Scientist: Which surface of the target does this nanobody cover? The target is a peptidylprolyl isomerase from leotiomyceta, possibly a single domain of it.

Target: MATQLNKKLNQAGNGTDFPKAGDTITMAYTGWLHEPSKADADFKGNQFDSSVGRGDFQTRIGVGQVIQGWDQLVPQMSLGEKATLTIPGNLAYGDRGYPGLIPKNATLIFDVHLKAINNKKA

Starting nanobody: QLQLVESGGGLVQAGGSLRLSCTASGSTSVMGWFRQGPGKEREFVAVIFILGGRTYYVDSVKGRFTISRDNAKNTLYLQMNSLKSEDTAVYYCAASDILEVDARYWGKGTRVTVSS

Structure prediction before any mutation:
Amino acid sequence: MATQLNKKLNQAGNGTDFPKAGDTITMAYTGWLHEPSKADADFKGNQFDSSVGRGDFQTRIGVGQVIQGWDQLVPQMSLGEKATLTIPGNLAYGDRGYPGLIPKNATLIFDVHLKAINNKKA
Amino acid sequence: QLQLVESGGGLVQAGGSLRLSCTASGSTSVMGWFRQGPGKEREFVAVIFILGGRTYYVDSVKGRFTISRDNAKNTLYLQMNSLKSEDTAVYYCAASDILEVDARYWGKGTRVTVSS
Repeated sequence: MATQLNKKLNQAGNGTDFPKAGDTITMAYTGWLHEPSKADADFKGNQFDSSVGRGDFQTRIGVGQVIQGWDQLVPQMSLGEKATLTIPGNLAYGDRGYPGLIPKNATLIFDVHLKAINNKKA
Repeated sequence: QLQLVESGGGLVQAGGSLRLSCTASGSTSVMGWFRQGPGKEREFVAVIFILGGRTYYVDSVKGRFTISRDNAKNTLYLQMNSLKSEDTAVYYCAASDILEVDARYWGKGTRVTVSS
């Protein structure tokens, strides 16, 4: 069963400022492996990563610096938005996975909060 | 810019031990060690995932090498025991966030030579 790329809105952003390719974004996130049996928990299986406690993550978006599912979904978020991202394996780490952490072809679930686009903060 | 500085390399006899250190100027979600032996491509050695402290090793070093991290000193370690001549290489500290496609930050390396 293939899970489709999806963004579920949790809290609206400002509705006007969206990242463009090449923008530096600042994001708070937590990531889980998708677990089909946990529909009651937004399919959140084992947690594999989080920015909480380390400081917010900064990256250039839309330029292949991060997994493809982020490059496709994050530009659809407005500044301040909180969302849950579902990213199928072919738009994440593919048939290679991330050895030691993420299985081959794993679908990932992320909770994300877009805190800044370049110098503009939420 | 995250900066990584390795130390602890040197000449050691086969069967001996060394501990490598890598001091980082900041934090990422994953840190690890790679090595490049003479005439070879750079290869993965070990990684530690900061969340939960999980580790993963290339098969050739399992049971002999231990990766660890001192959060207070922001320092990554590689304890290398039962060294073999094939462990001779320049060892590089690397850091990245898991979401990033490639390892983003690299040290300049520290040389380990294992003599017979």

Colleague: It covers a pocket lined by target Y29, F57, I67, W70 and F110, the rim around D49 and R54, and the loop from Y98 to L101. Numbering is sequential along each chain, not by an antibody scheme. Every structure and outcome here is computed, with nothing measured.

Scientist: With the start as our reference, what does F to Y at nanobody position 49 do?

Colleague: The replacement is predicted to be tolerated, without gain, so F stays. Both rings lie against target Y98 and L101, and tyrosine trades the G100 contact for a hydrogen bond to the P99 backbone.

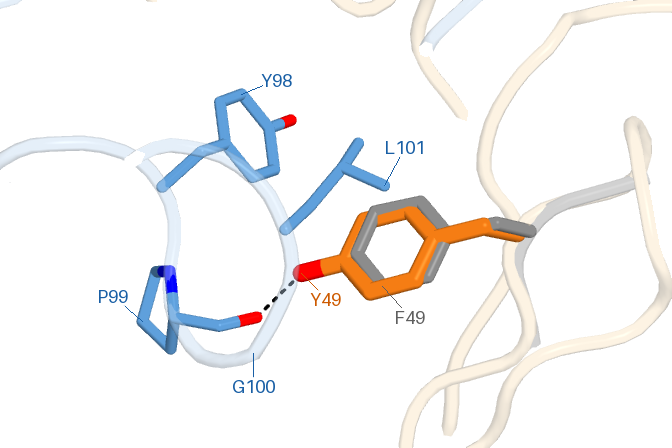
F to Y at position 49, with the old side chain gray, the new one orange, and target Y98, P99, G100 and L101 blue. Dashes in these pictures mark polar contacts in a single prediction; the discussion ignores those that don't recur across predictions.

Scientist: And F to I at position 49?

Colleague: That ranks worse. Isoleucine cannot be placed reliably, so I can only infer that a short, branched chain covers target Y98, G100 and L101 less well than a ring.

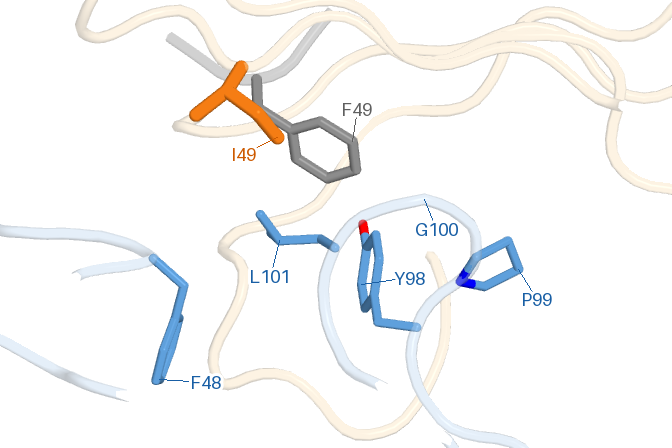
F to I at position 49, with target Y98, G100 and L101.

Scientist: What about L to W at position 99?

Colleague: It is predicted to bind far more weakly. Leucine sits among target Y29, F57, I67, W70 and F110, its backbone hydrogen-bonded to I67 and Y93. Tryptophan has no dependable modelled position and is probably too bulky for this pocket.

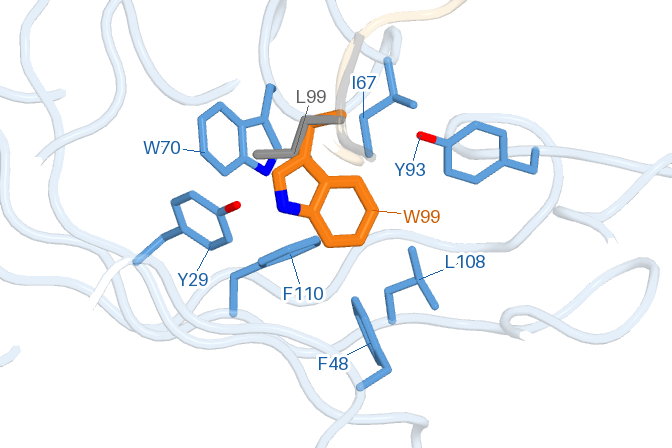
L to W at position 99, with target Y29, I67, W70 and F110.

Scientist: How does E to Q at position 100 fare?

Colleague: It ranks level with the reference. Either side chain rests against target F57, suggesting that this contact needs no charge.

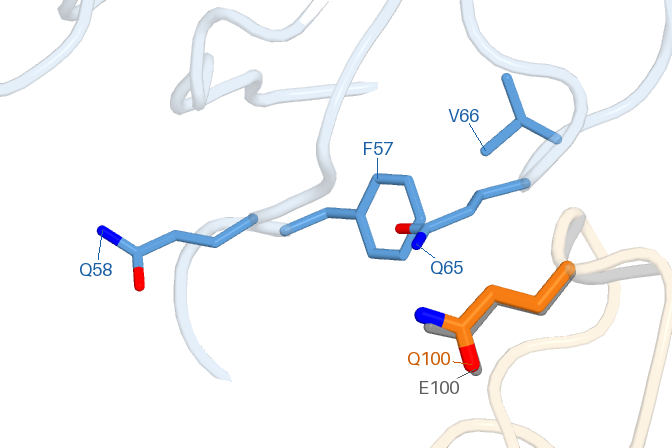
E to Q at position 100, with target F57 and Q65.

Scientist: And V to L at position 30?

Colleague: The predicted effect is negative. Valine only grazes target Y98, and leucine's placement is uncertain, so the contacts leave this unexplained.

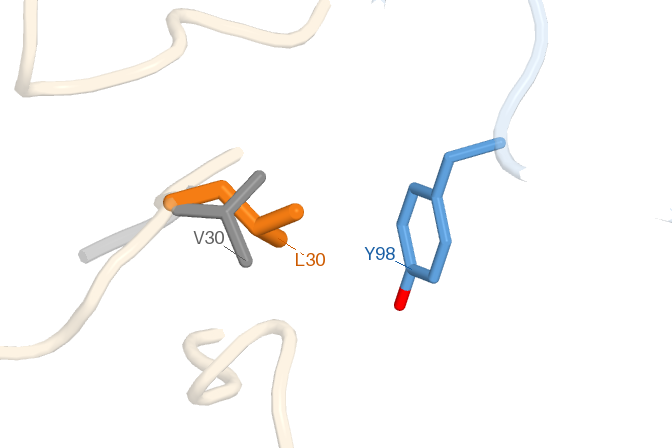
V to L at position 30, with target Y98.

Scientist: What comes of V to L at position 101?

Colleague: The predicted effect is neutral. Leucine keeps the backbone hydrogen bond with target Q65 and the contacts with Q65 and V66. It also reaches I67, and binder R104 bonds to the target's Q58 backbone, without evident benefit.

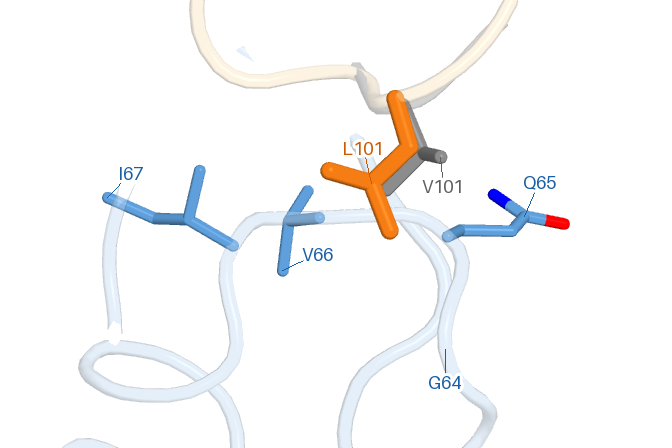
V to L at position 101, with target Q65, V66 and I67.

Scientist: What about reversing a charge, D to K at position 97?

Colleague: It is predicted to be tolerated. The salt bridge to target R54 disappears, while contact with F57 remains. Binder S27 now meets target R54, and binder Y56 leaves target P99 and G100. Aspartate's bridge appears dispensable.

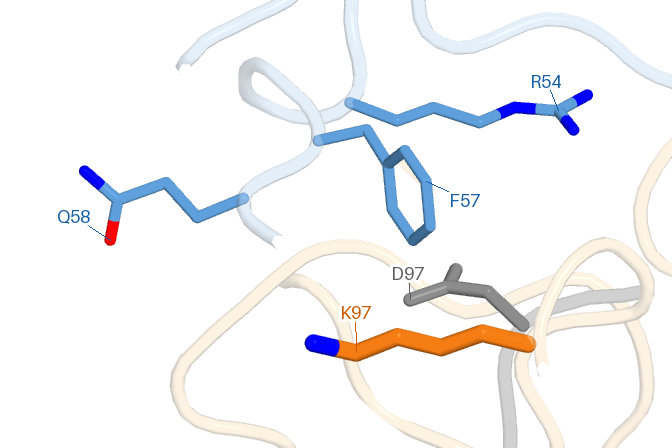
D to K at position 97, with target R54 and F57.

Scientist: And V to I at position 101?

Colleague: It ranks about the same, so the start remains the reference. Isoleucine retains the backbone bond with target Q65 and touches V66 and I67 rather than Q65 and V66. Several aliphatic shapes seem to fit.

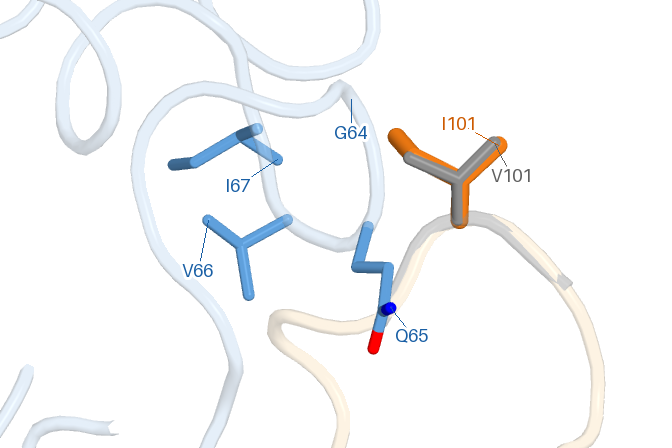
V to I at position 101, with target Q65, V66 and I67.

Scientist: The next step is G to T at position 52. What happens?

Colleague: It is predicted to bind more tightly and becomes the reference. Glycine has no consistent target contact, whereas threonine brushes target Q47, F48 and L101, perhaps filling a small gap.

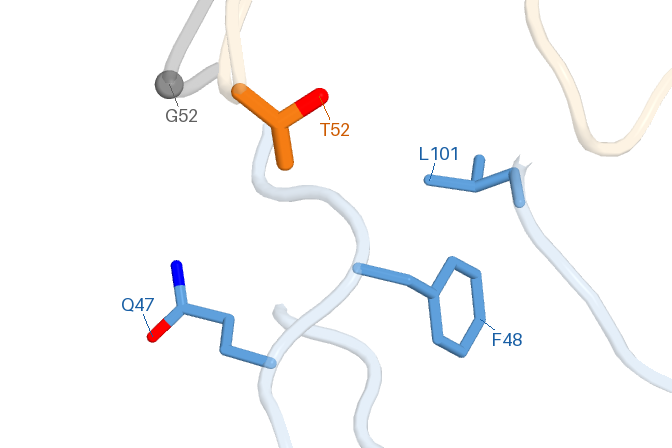
G to T at position 52, with target Q47, F48 and L101.

Scientist: What about R to P at the binder's position 54?

Colleague: That is inferior by the score. Arginine hydrogen-bonds to the target's G100 backbone and leans on L101. Proline, which cannot donate a hydrogen bond, merely skims G100, plausibly loosening this edge. Binder L51 also shifts from target Q47 to S50.

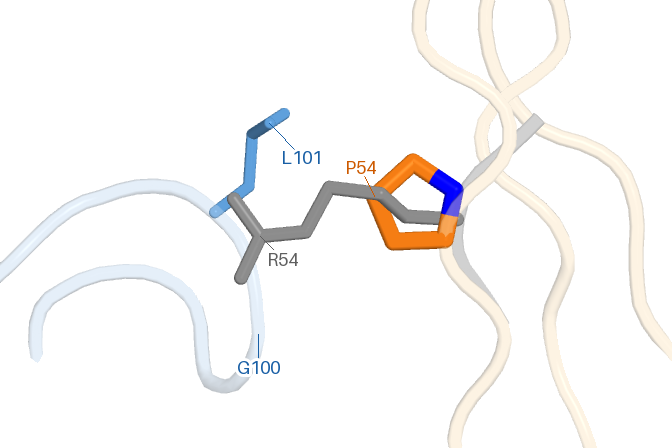
R to P at position 54, with target G100 and L101.

Scientist: And S to K at position 29?

Colleague: It is predicted to be severely damaging. Serine hydrogen-bonds to target D49, while lysine has no trustworthy placement. Although its charge complements D49, it may be too long or be repelled by target R54.

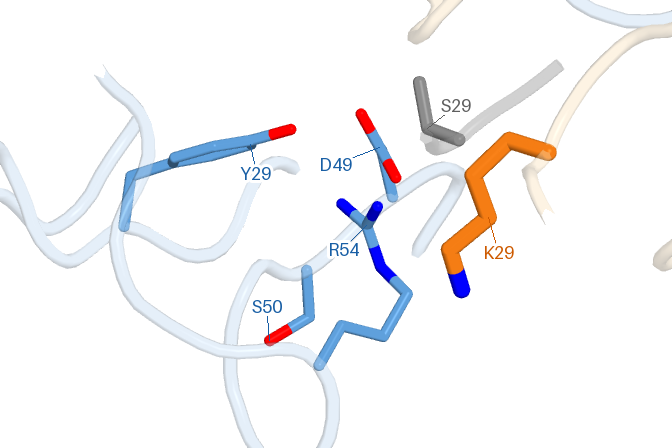
S to K at position 29, with target D49 and R54.

Scientist: How does I to P at position 98 compare?

Colleague: It ranks worse. Proline keeps target D49, Y98, L101 and the backbone bond to Y93, but loses F48. Binder R54 and Y56 also lose target L101 and P99, respectively, and binder D97 nears the like-charged target D49. These costs probably outweigh a new hydrogen bond from binder S96 to target Y98.

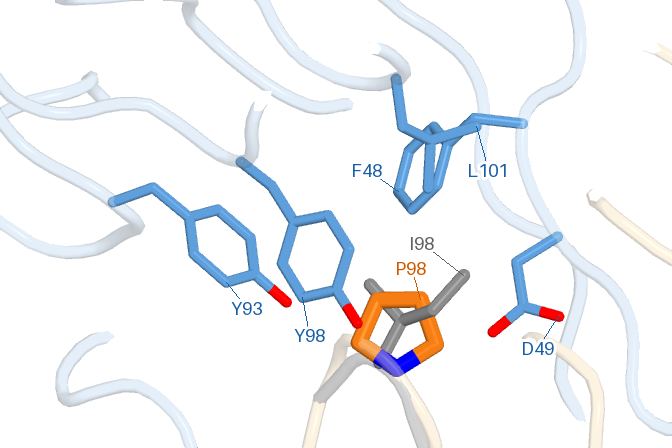
I to P at position 98, with target F48, D49, Y93, Y98 and L101.

Scientist: And F to L at position 49?

Colleague: The predicted effect is strongly negative. Leucine finds no reliable arrangement where phenylalanine meets target Y98, G100 and L101. Taken with isoleucine and tyrosine, this suggests that the loop needs a flat aromatic face, beyond hydrophobicity alone.

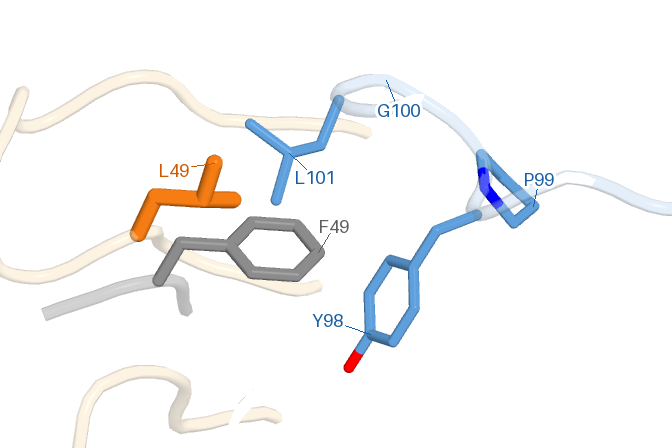
F to L at position 49, with target Y98, G100 and L101.

Scientist: What does R to N at position 54 do?

Colleague: It is superior by the score and is carried forward. Asparagine preserves the hydrogen bond to the target's G100 backbone and gives up L101, against which binder T52 now settles. A compact donor may leave its neighbor more room while supplying the bond that proline lacks.

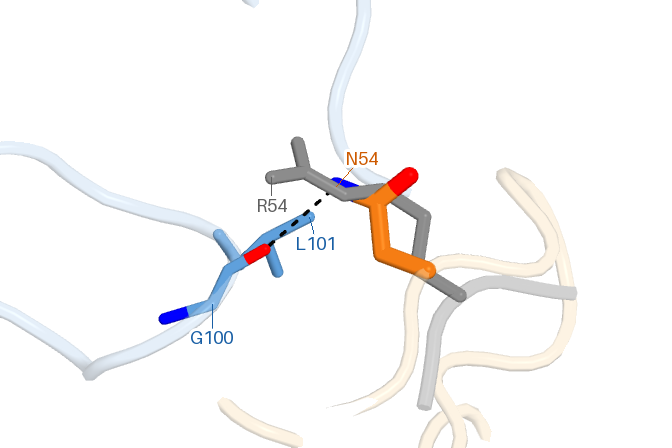
R to N at position 54, with target G100 and L101.

Scientist: And L to M at position 99?

Colleague: This variant is predicted to bind more weakly. Methionine keeps the backbone bonds but exchanges packing against target I67 and F110 for V66, and binder T52 loses target F48. Leucine's branched tip seems to match the pocket better.

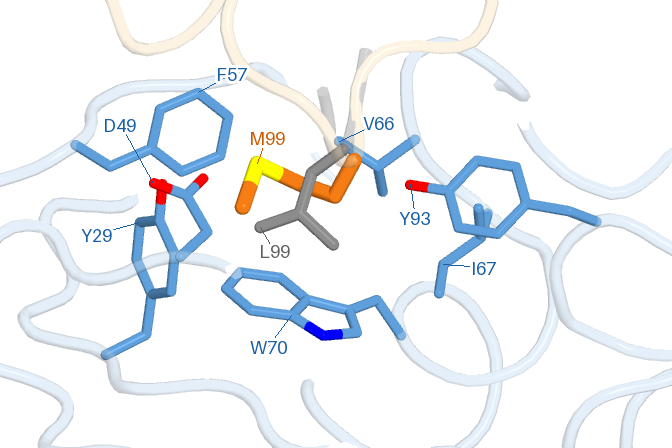
L to M at position 99, with target Y29, F57, V66, I67 and W70.

Scientist: What about L to A at position 51?

Colleague: The ranking is essentially unchanged, and leucine stays. Alanine keeps target D49 but not Q47. Binder S29 and N54 lose their hydrogen bonds and T52 loses target L101, while binder E100 gains a bond to target T59, which may partly compensate.

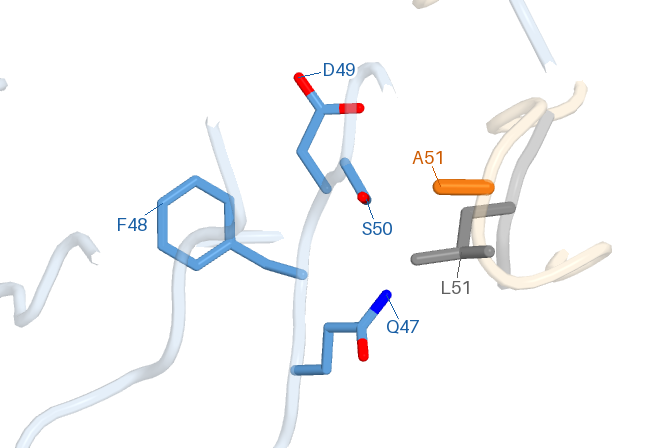
L to A at position 51, with target Q47 and D49.

Scientist: How does the step from D to E at position 97 turn out?

Colleague: It is predicted to be advantageous and joins the reference. Both acids pair with target R54 and touch F57. Binder E100 gains a hydrogen bond to target T59, while binder S29 and L99 lose theirs to target D49 and Y93. Since lysine is tolerated here, the benefit may come from the acid's longer reach rather than charge alone.

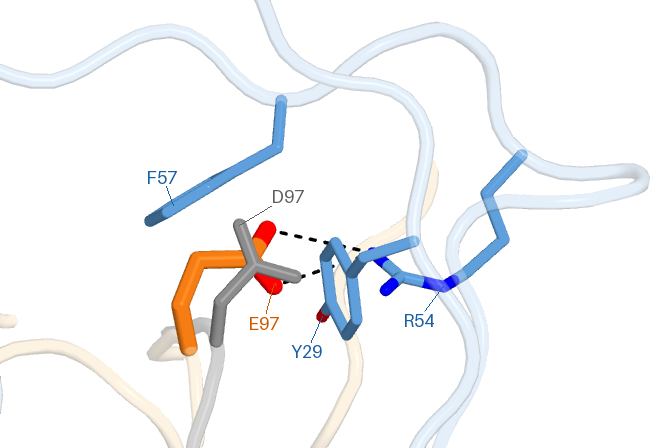
D to E at position 97, with target R54 and F57.

Scientist: And S to G at position 96?

Colleague: The predicted effect is positive, so this becomes the reference. Serine lightly touches target Y98, and glycine has no stable contact. However, binder I98 gains contact with target F48, and binder E100 now rests against and hydrogen-bonds to target Q65. Glycine's flexibility may help the binder's loop seat itself.

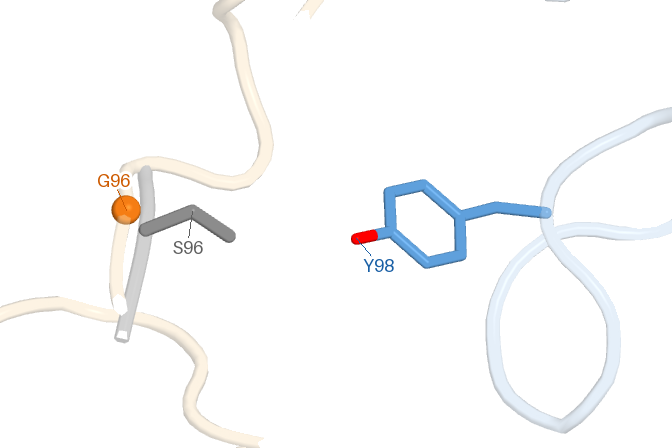
S to G at position 96, with target Y98.

Scientist: What does Y to L at position 56 do?

Colleague: It is equivalent by the score, so tyrosine stays. Leucine holds target P99 but loses G100. Binder S27 and V101 pick up target R54 and V66, while binder R104 loses its bond to target Q58, apparently an even trade.

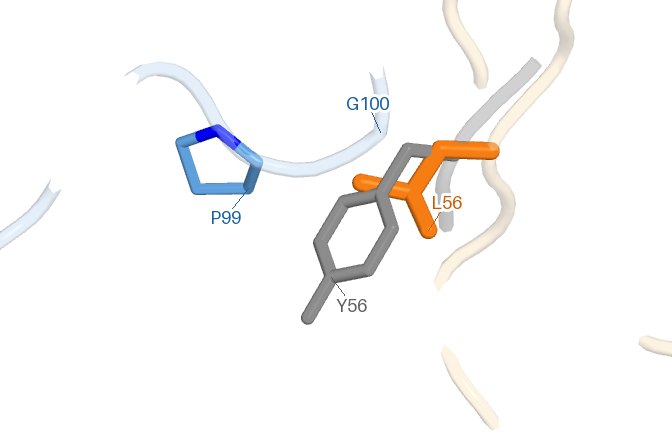
Y to L at position 56, with target P99 and G100.

Scientist: Which design is best overall?

Colleague: The one combining G to T at position 52, R to N at 54, S to G at 96 and D to E at 97. It ranks far better than the start, and its interface is predicted with confidence.

Final nanobody: QLQLVESGGGLVQAGGSLRLSCTASGSTSVMGWFRQGPGKEREFVAVIFILTGNTYYVDSVKGRFTISRDNAKNTLYLQMNSLKSEDTAVYYCAAGEILEVDARYWGKGTRVTVSS

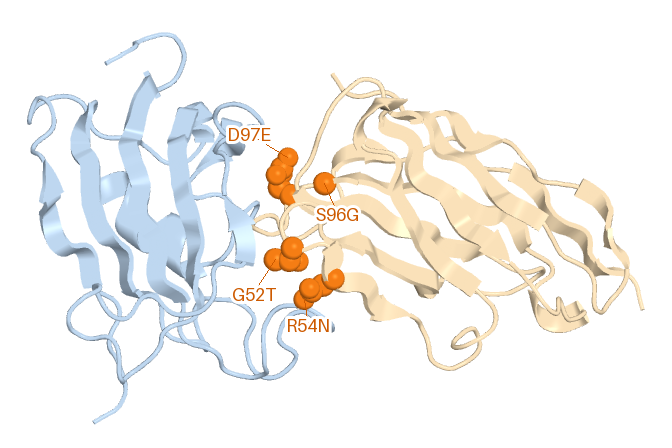
The final complex, with the target pale blue, the binder pale orange and side chains that differ from the start as orange spheres.

Scientist: So what does this target want from a binder?

Colleague: The predictions favor leucine at binder position 99 in the pocket, isoleucine at 98 beside it, and an aromatic ring at 49 against the target's Y98 to L101 loop. Around these, they favor threonine at 52, a compact hydrogen-bond donor at 54, glycine at 96, and glutamate at 97 facing target R54. Binder positions 51, 56, 100 and 101 tolerate the replacements tried. The predictions argue against tryptophan or methionine at 99, aliphatic chains at 49, proline at 54 or 98, lysine at 29 and leucine at 30.